Researcher: The target is a predicted transcriptional regulator from Anaerostipes hadrus, and the binder is a nanobody.

Target sequence: MNTRLHHLRKTLKLNQEDFGKRLGVTGASISRLEKGERNITEQMILSICREFNVSEDWFRYEKGEMFLSVEDEVSEMVSHLLDESNPFYDMILDIMHTFNNLDDKGQEIICNFTADLAKRIAEKEKKEDD

Starting nanobody: QVQLQESGGGLVQAGGSLRLSCAASGNTSGIYQRGWYRQAPGKEREFVASILFGIITSYADSVKGRFTISRDNAKNTVYLQMNSLKPEDTAVYYCAVKAFLPGPGGGIPTYWGQGTQVTVSS

What is the site like?

Modeller: It is mostly helical, with a hydrophobic patch of target Val70, Val74, Val78, Met96 and Phe99, and acidic residues including Glu71, Asp72 and Asp104. The nanobody's CDR2 covers the patch, CDR1 meets target Val70, Glu71 and Phe99, and CDR3 lies along target Asp104 to Ala115. Numbering is sequential along each chain, not by an antibody scheme. Every structure and outcome here is computed, and none rests on measured binding.

Researcher: What do Q33N, F53Y, I56L and F100Y do together?

Modeller: Binder Gln33 hydrogen-bonds to target Asn100, and Phe53 covers target Val70, Val74, Met96 and Phe99. Ile56 meets target Met96 and His97, and Phe100 target Cys111, Asn112 and Ala115. The variant is predicted to bind more tightly and becomes the baseline. Asn33 loses the hydrogen bond, Tyr53 keeps target Val74 and Phe99, and Leu56 retains both partners. Tyr100 leaves target Ala115 but hydrogen-bonds to Asn112. That bond may help, as may new packing by binder Ile55 and Asn73.

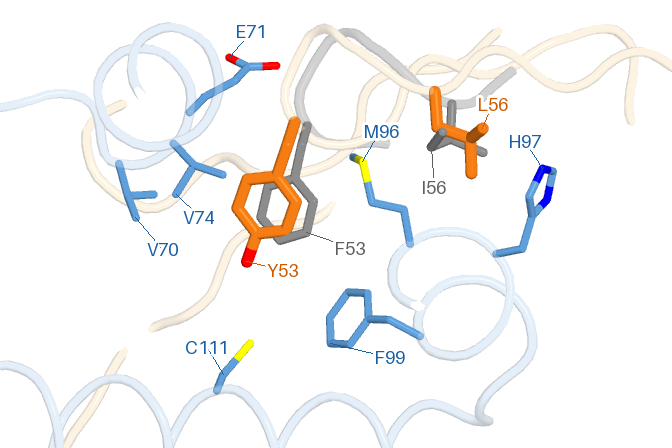
F53Y and I56L near target Val74, Met96, His97 and Phe99, with old side chains gray, new ones orange and target residues blue. Here and below, any dashes link polar atoms that lie close in one sampled model; the description keeps to bonds found in a majority of the models.

Researcher: What about I55R with the reversions Y53F, L56I and Y100F?

Modeller: Binder Ile55 rests against target Ser75, Val78, Leu82 and Met96, and the others sit as just described. This set is expected to reduce affinity. The reverted residues recover their original contacts, while Arg55 keeps only target Ser75, suggesting that its charge suits this greasy surface poorly.

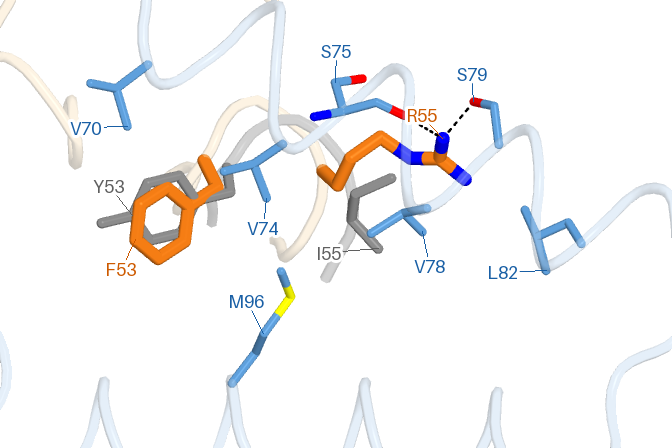
Y53F and I55R beside target Val74, Ser75, Val78, Leu82 and Met96.

Researcher: And R34V, Y53L, Y100D and G107E?

Modeller: Binder Arg34 forms a salt bridge with target Glu71, the tyrosines contact the patch and target Asn112, and Gly107 grazes target Glu108. Predicted binding is far weaker, with no reliable pose. Removing a positive charge and adding negative ones probably suits this acidic site badly.

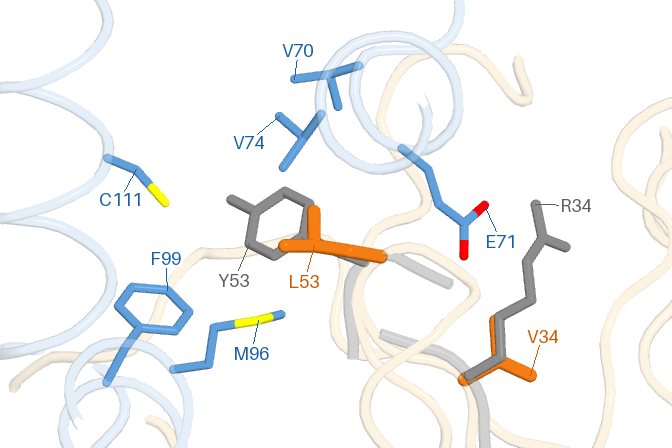
Y53L and R34V, overlaid on the baseline pose, with target Glu71, Val74 and Phe99.

Researcher: How do I31Y and L52F fare?

Modeller: Binder Ile31 brushes target Val70 and Glu71, while Leu52 nestles against target Met96, Phe99 and Asn100. The modelled interface deteriorates sharply, and the nanobody's placement is uncertain. There may be too little room for the rings.

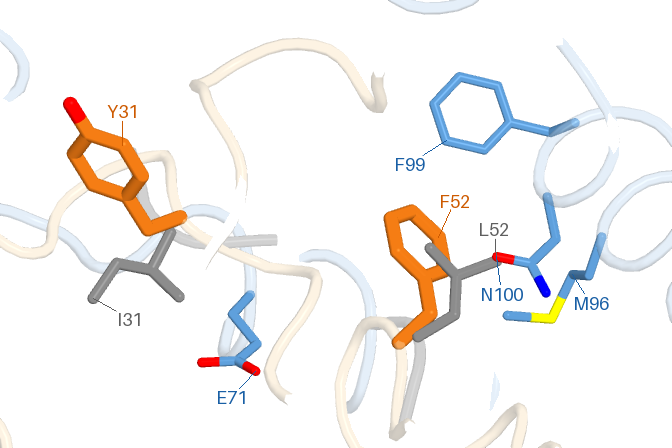
L52F and I31Y on the baseline pose, near target Glu71, Met96, Phe99 and Asn100.

Researcher: What happens with G30I, R34N, Y53N and G107H?

Modeller: The binder glycines lightly touch target Val70 and Glu108, Arg34 pairs with target Glu71, and Tyr53 lies on the patch. The variant is predicted to bind much more weakly. No trustworthy pose emerges, but losing both the salt bridge and the aromatic ring is a plausible cause.

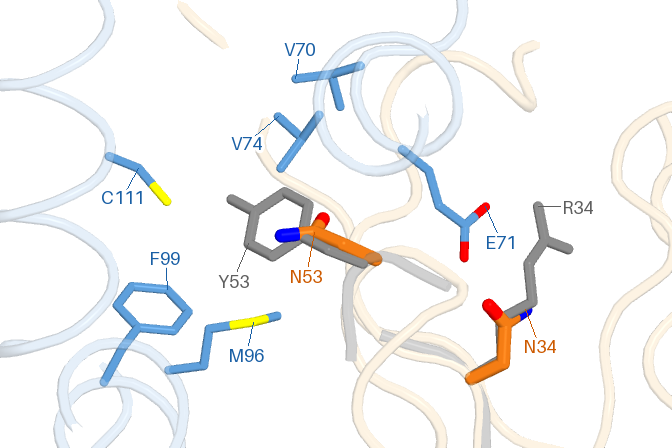
Y53N and R34N placed on the baseline pose beside target Glu71, Val74 and Phe99.

Researcher: And Y32F with I108H?

Modeller: Binder Tyr32 leans on target Phe99 and hydrogen-bonds to Gln107, while Ile108 lies against target Asp104 and Glu108. The pair is expected to reduce affinity greatly, leaving the pose unresolved. Phenylalanine lacks the hydroxyl for that bond, though the histidine could also be responsible.

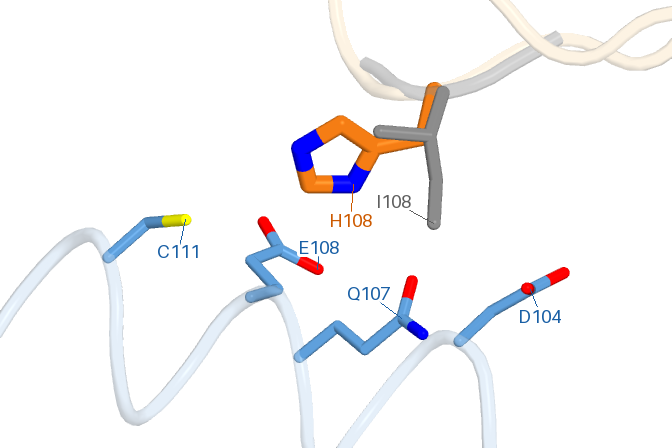
I108H among target Asp104, Gln107, Glu108 and Cys111.

Researcher: What about L52K and Y100F?

Modeller: Binder Leu52 contacts target Met96, Phe99 and Asn100, and Tyr100 bonds to target Asn112. Modelled binding is much weaker, without a dependable pose. Phe100 is compatible with a defined pose in the starting design, so suspicion falls on burying lysine's charge.

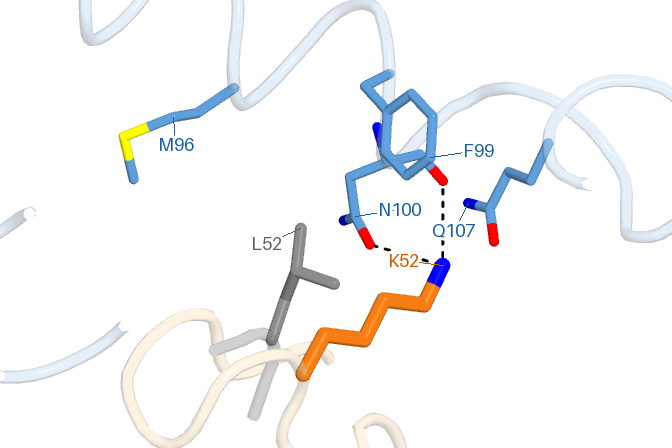
L52K with target Met96, Phe99, Asn100 and Gln107.

Researcher: What do G30Y and L56D give?

Modeller: Binder Gly30 skims target Val70, and Leu56 sits on target Met96 and His97. The modelled interface deteriorates severely, and its contacts cannot be read reliably. Aspartate is probably a poor neighbour for methionine, and tyrosine may crowd CDR1.

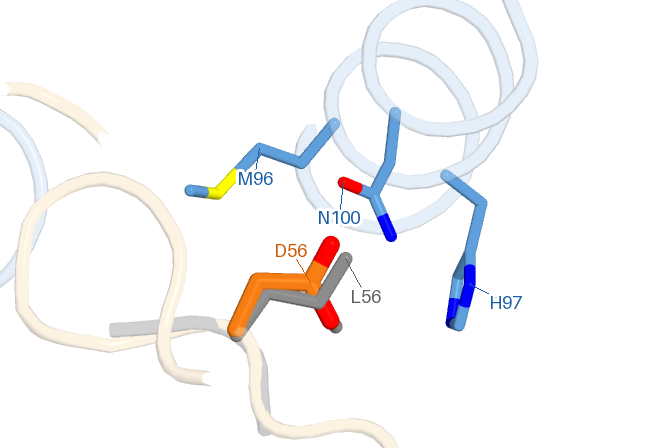
L56D superimposed on the baseline pose, with target Met96, His97 and Asn100.

Researcher: How about Y53F and I108V?

Modeller: Binder Tyr53 touches target Val74 and Phe99, and Ile108 target Asp104 and Glu108. Predicted affinity is essentially unchanged, so the baseline stays. Both replacements keep those partners, and Phe53 adds target Val70. Binder Ile55 loses target Leu82, however, and Ser58 loses its hydrogen bond to target Asn100, so the changes may cancel.

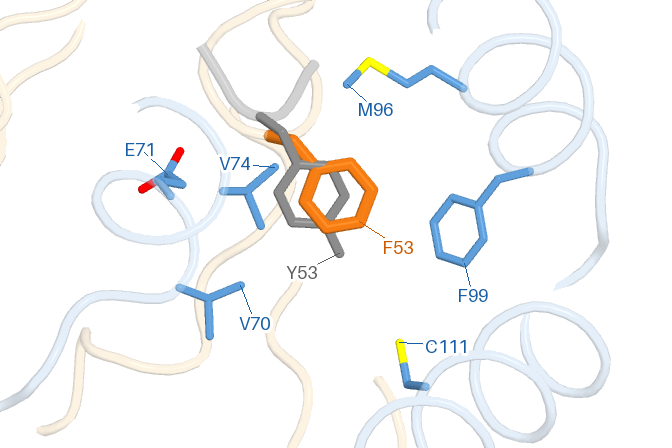
Y53F beside target Val70, Val74, Met96 and Phe99.

Researcher: And I55T with Y100T?

Modeller: Binder Ile55 spans target Ser75, Val78, Leu82 and Met96, while Tyr100 covers target Cys111 and Asn112. This variant is predicted to bind far more weakly and has no settled placement. Threonine may be too small to cover either surface.

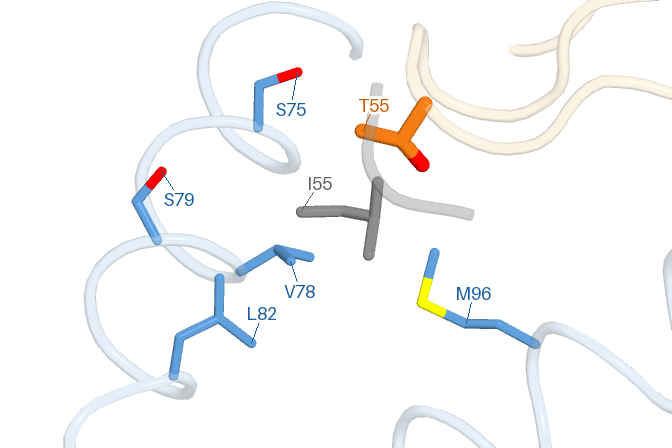
I55T near target Ser75, Val78, Leu82 and Met96.

Researcher: What follows from Y53R and I108L?

Modeller: Binder Tyr53 rests on target Val74 and Phe99, and Ile108 on target Asp104 and Glu108. A large loss of affinity is expected, with the pose in doubt. Arginine's charge on the hydrophobic patch seems the likelier problem, although leucine's different branching could matter.

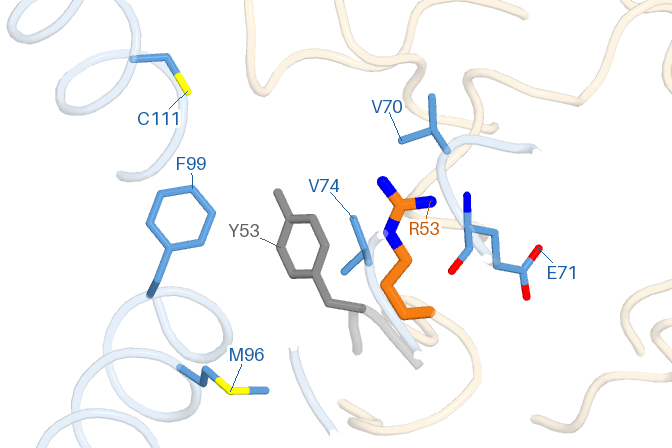
Y53R with target Val70, Glu71, Val74 and Phe99.

Researcher: What about N33R and L56M?

Modeller: Binder Asn33 only just reaches target Asn100, and Leu56 meets target Met96 and His97. The variant is predicted to bind more weakly. Arg33 hydrogen-bonds to target Asn100, which Met56 also adds to its partners, while binder Ile55 and Asn73 lose target Leu82 and Asp72 respectively. These mixed changes do not clearly explain the result.

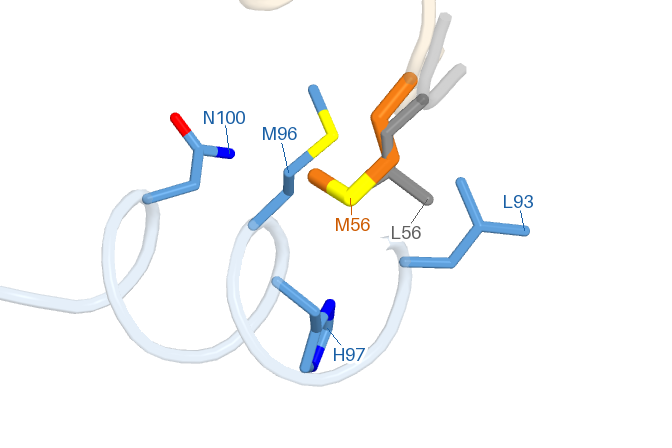
L56M beside target Leu93, Met96, His97 and Asn100.

Researcher: And N27F, S29R, G54V and I108V?

Modeller: Binder Asn27 and Ser29 contact target Phe67, and Ser29 shares a backbone hydrogen bond with target Val70. Gly54 grazes target Glu71 and Ser75, and Ile108 meets target Asp104 and Glu108. The modelled interface deteriorates greatly, with no convincing pose. Added bulk in CDR1 and CDR2 may prevent a close backbone approach.

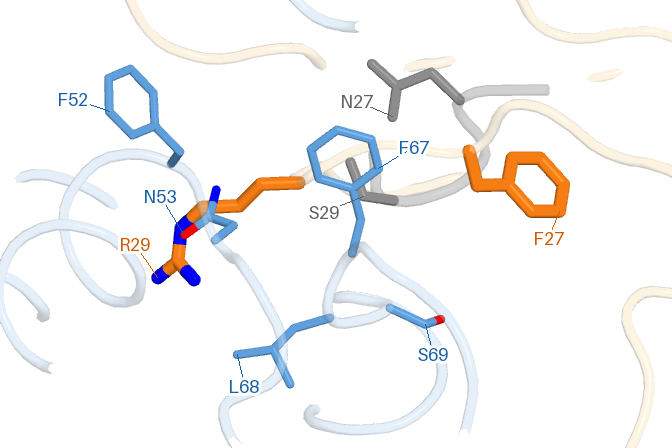
S29R and N27F laid over the baseline pose, near target Phe67, Leu68 and Ser69.

Researcher: How do L56S and I108N fare?

Modeller: Binder Leu56 lies on target Met96 and His97, and Ile108 along target Asp104 and Glu108. These mutations are expected to reduce affinity steeply. The pose is undetermined, but both replace hydrophobic side chains with polar ones, probably sacrificing packing.

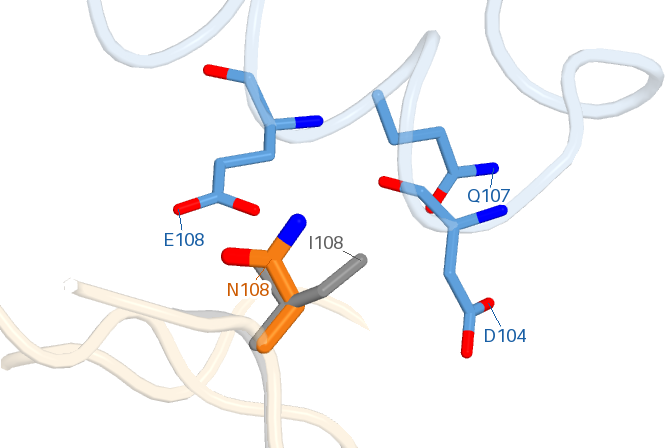
I108N on the baseline pose, with target Asp104, Gln107 and Glu108.

Researcher: What happens with G30V and I55H?

Modeller: Binder Gly30 brushes target Val70, and Ile55 contacts target Ser75, Val78, Leu82 and Met96. The modelled interface improves, making this the baseline. His55 keeps target Val78 and Met96 and reaches Tyr89 with both packing and a hydrogen bond. Val30 still makes only glancing contact, though binder Ile31 gains target Glu71 and Tyr53 gains target Val70. The histidine's bond is a plausible contributor, but its effect is not isolated.

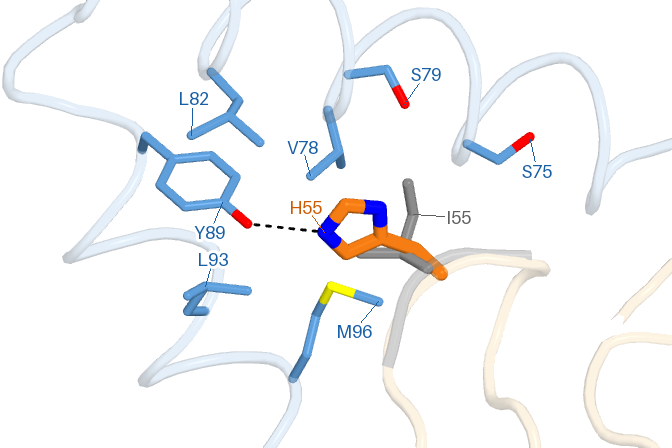
I55H among target Val78, Leu82, Tyr89 and Met96.

Researcher: And I108V with P109N?

Modeller: In this baseline, binder Ile108 rests on target Glu108, and Pro109 has no consistent target contact. The pair is expected to enhance affinity and is carried into the baseline. Val108 touches target Asp104 and Glu108 and makes a backbone hydrogen bond to the latter. Asn109 also lacks a steady partner, so removing proline may simply let the loop settle differently.

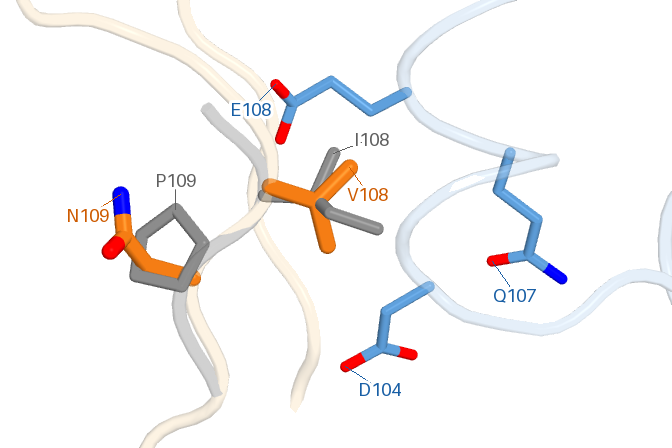
I108V and P109N, with the previous binder laid onto the new pose, near target Asp104, Gln107 and Glu108.

Researcher: What about Y53F and L56I?

Modeller: Binder Tyr53 now covers target Val70, Val74 and Phe99, and Leu56 target Met96 and His97. Far weaker binding is predicted. Phe53 trades target Phe99 for Met96, and Ile56 loses target His97. Binder His55 also parts from target Tyr89, and binder Arg71 loses a hydrogen bond to target Ser75. These conservative mutations may shift how the whole of CDR2 sits.

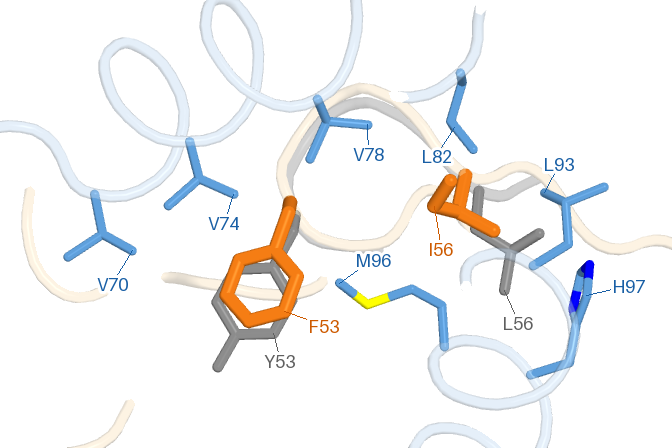
Y53F and L56I beside target Val70, Val74, Met96 and His97.

Researcher: What do N27T and Y32D do?

Modeller: Binder Asn27 now barely reaches target Phe67, while Tyr32 contacts target Phe99 and bonds to Gln107. The modelled interface deteriorates badly, with no credible pose. Aspartate probably cannot replace either the ring's packing or the hydroxyl's reach.

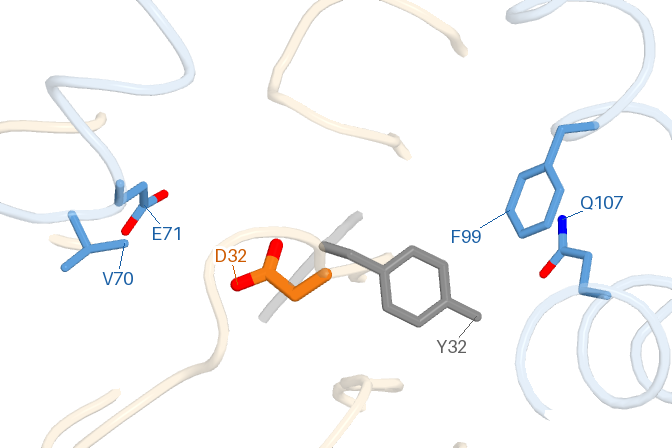
Y32D with target Val70, Glu71, Phe99 and Gln107.

Researcher: Which design is best overall?

Modeller: The one carrying G30V, Q33N, F53Y, I55H, I56L, F100Y, I108V and P109N. It is predicted to bind far more tightly than the start, with moderate confidence in its interface.

Final sequence: QVQLQESGGGLVQAGGSLRLSCAASGNTSVIYNRGWYRQAPGKEREFVASILYGHLTSYADSVKGRFTISRDNAKNTVYLQMNSLKPEDTAVYYCAVKAYLPGPGGGVNTYWGQGTQVTVSS

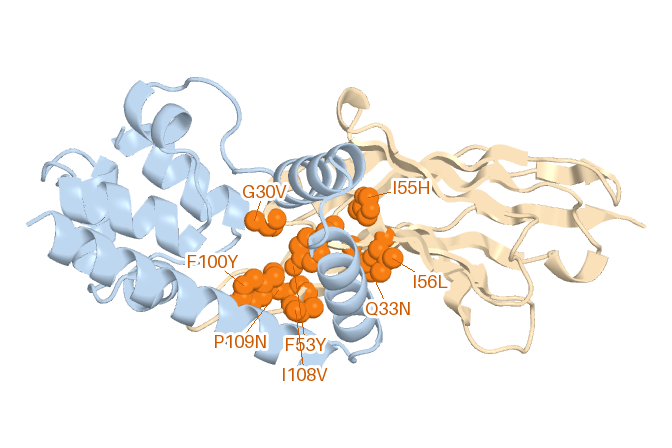
The whole final complex, with the target pale blue, the binder pale orange and side chains that differ from the start as orange spheres.

Researcher: What does this target want from a binder?

Modeller: The predictions favor a hydrophobic CDR2 centre, with binder Leu52, Tyr53 and Leu56 covering target Val70, Val74, Met96, His97 and Phe99. Around it, they favor rings that both pack and hydrogen-bond: binder Tyr32 bonds to target Gln107, His55 to target Tyr89, and Tyr100 to target Asn112. Binder Arg34, Arg71 and Lys98 supply positive partners for target Glu71, Asp72 and Asp104. Backbone hydrogen bonds hold binder Ser29 and Val108, the latter a compact hydrophobic residue favored alongside Asn109.

Because the mutations come in groups, preferences at single positions remain inferences. The predictions argue against charged side chains at binder positions 52, 53, 55 and 56, against losing Tyr32 or Arg34, and against small polar residues at 100 or 108. Extra bulk at 29, 52 or 54 also looks risky, and even conservative CDR2 swaps need judging together with their neighbours.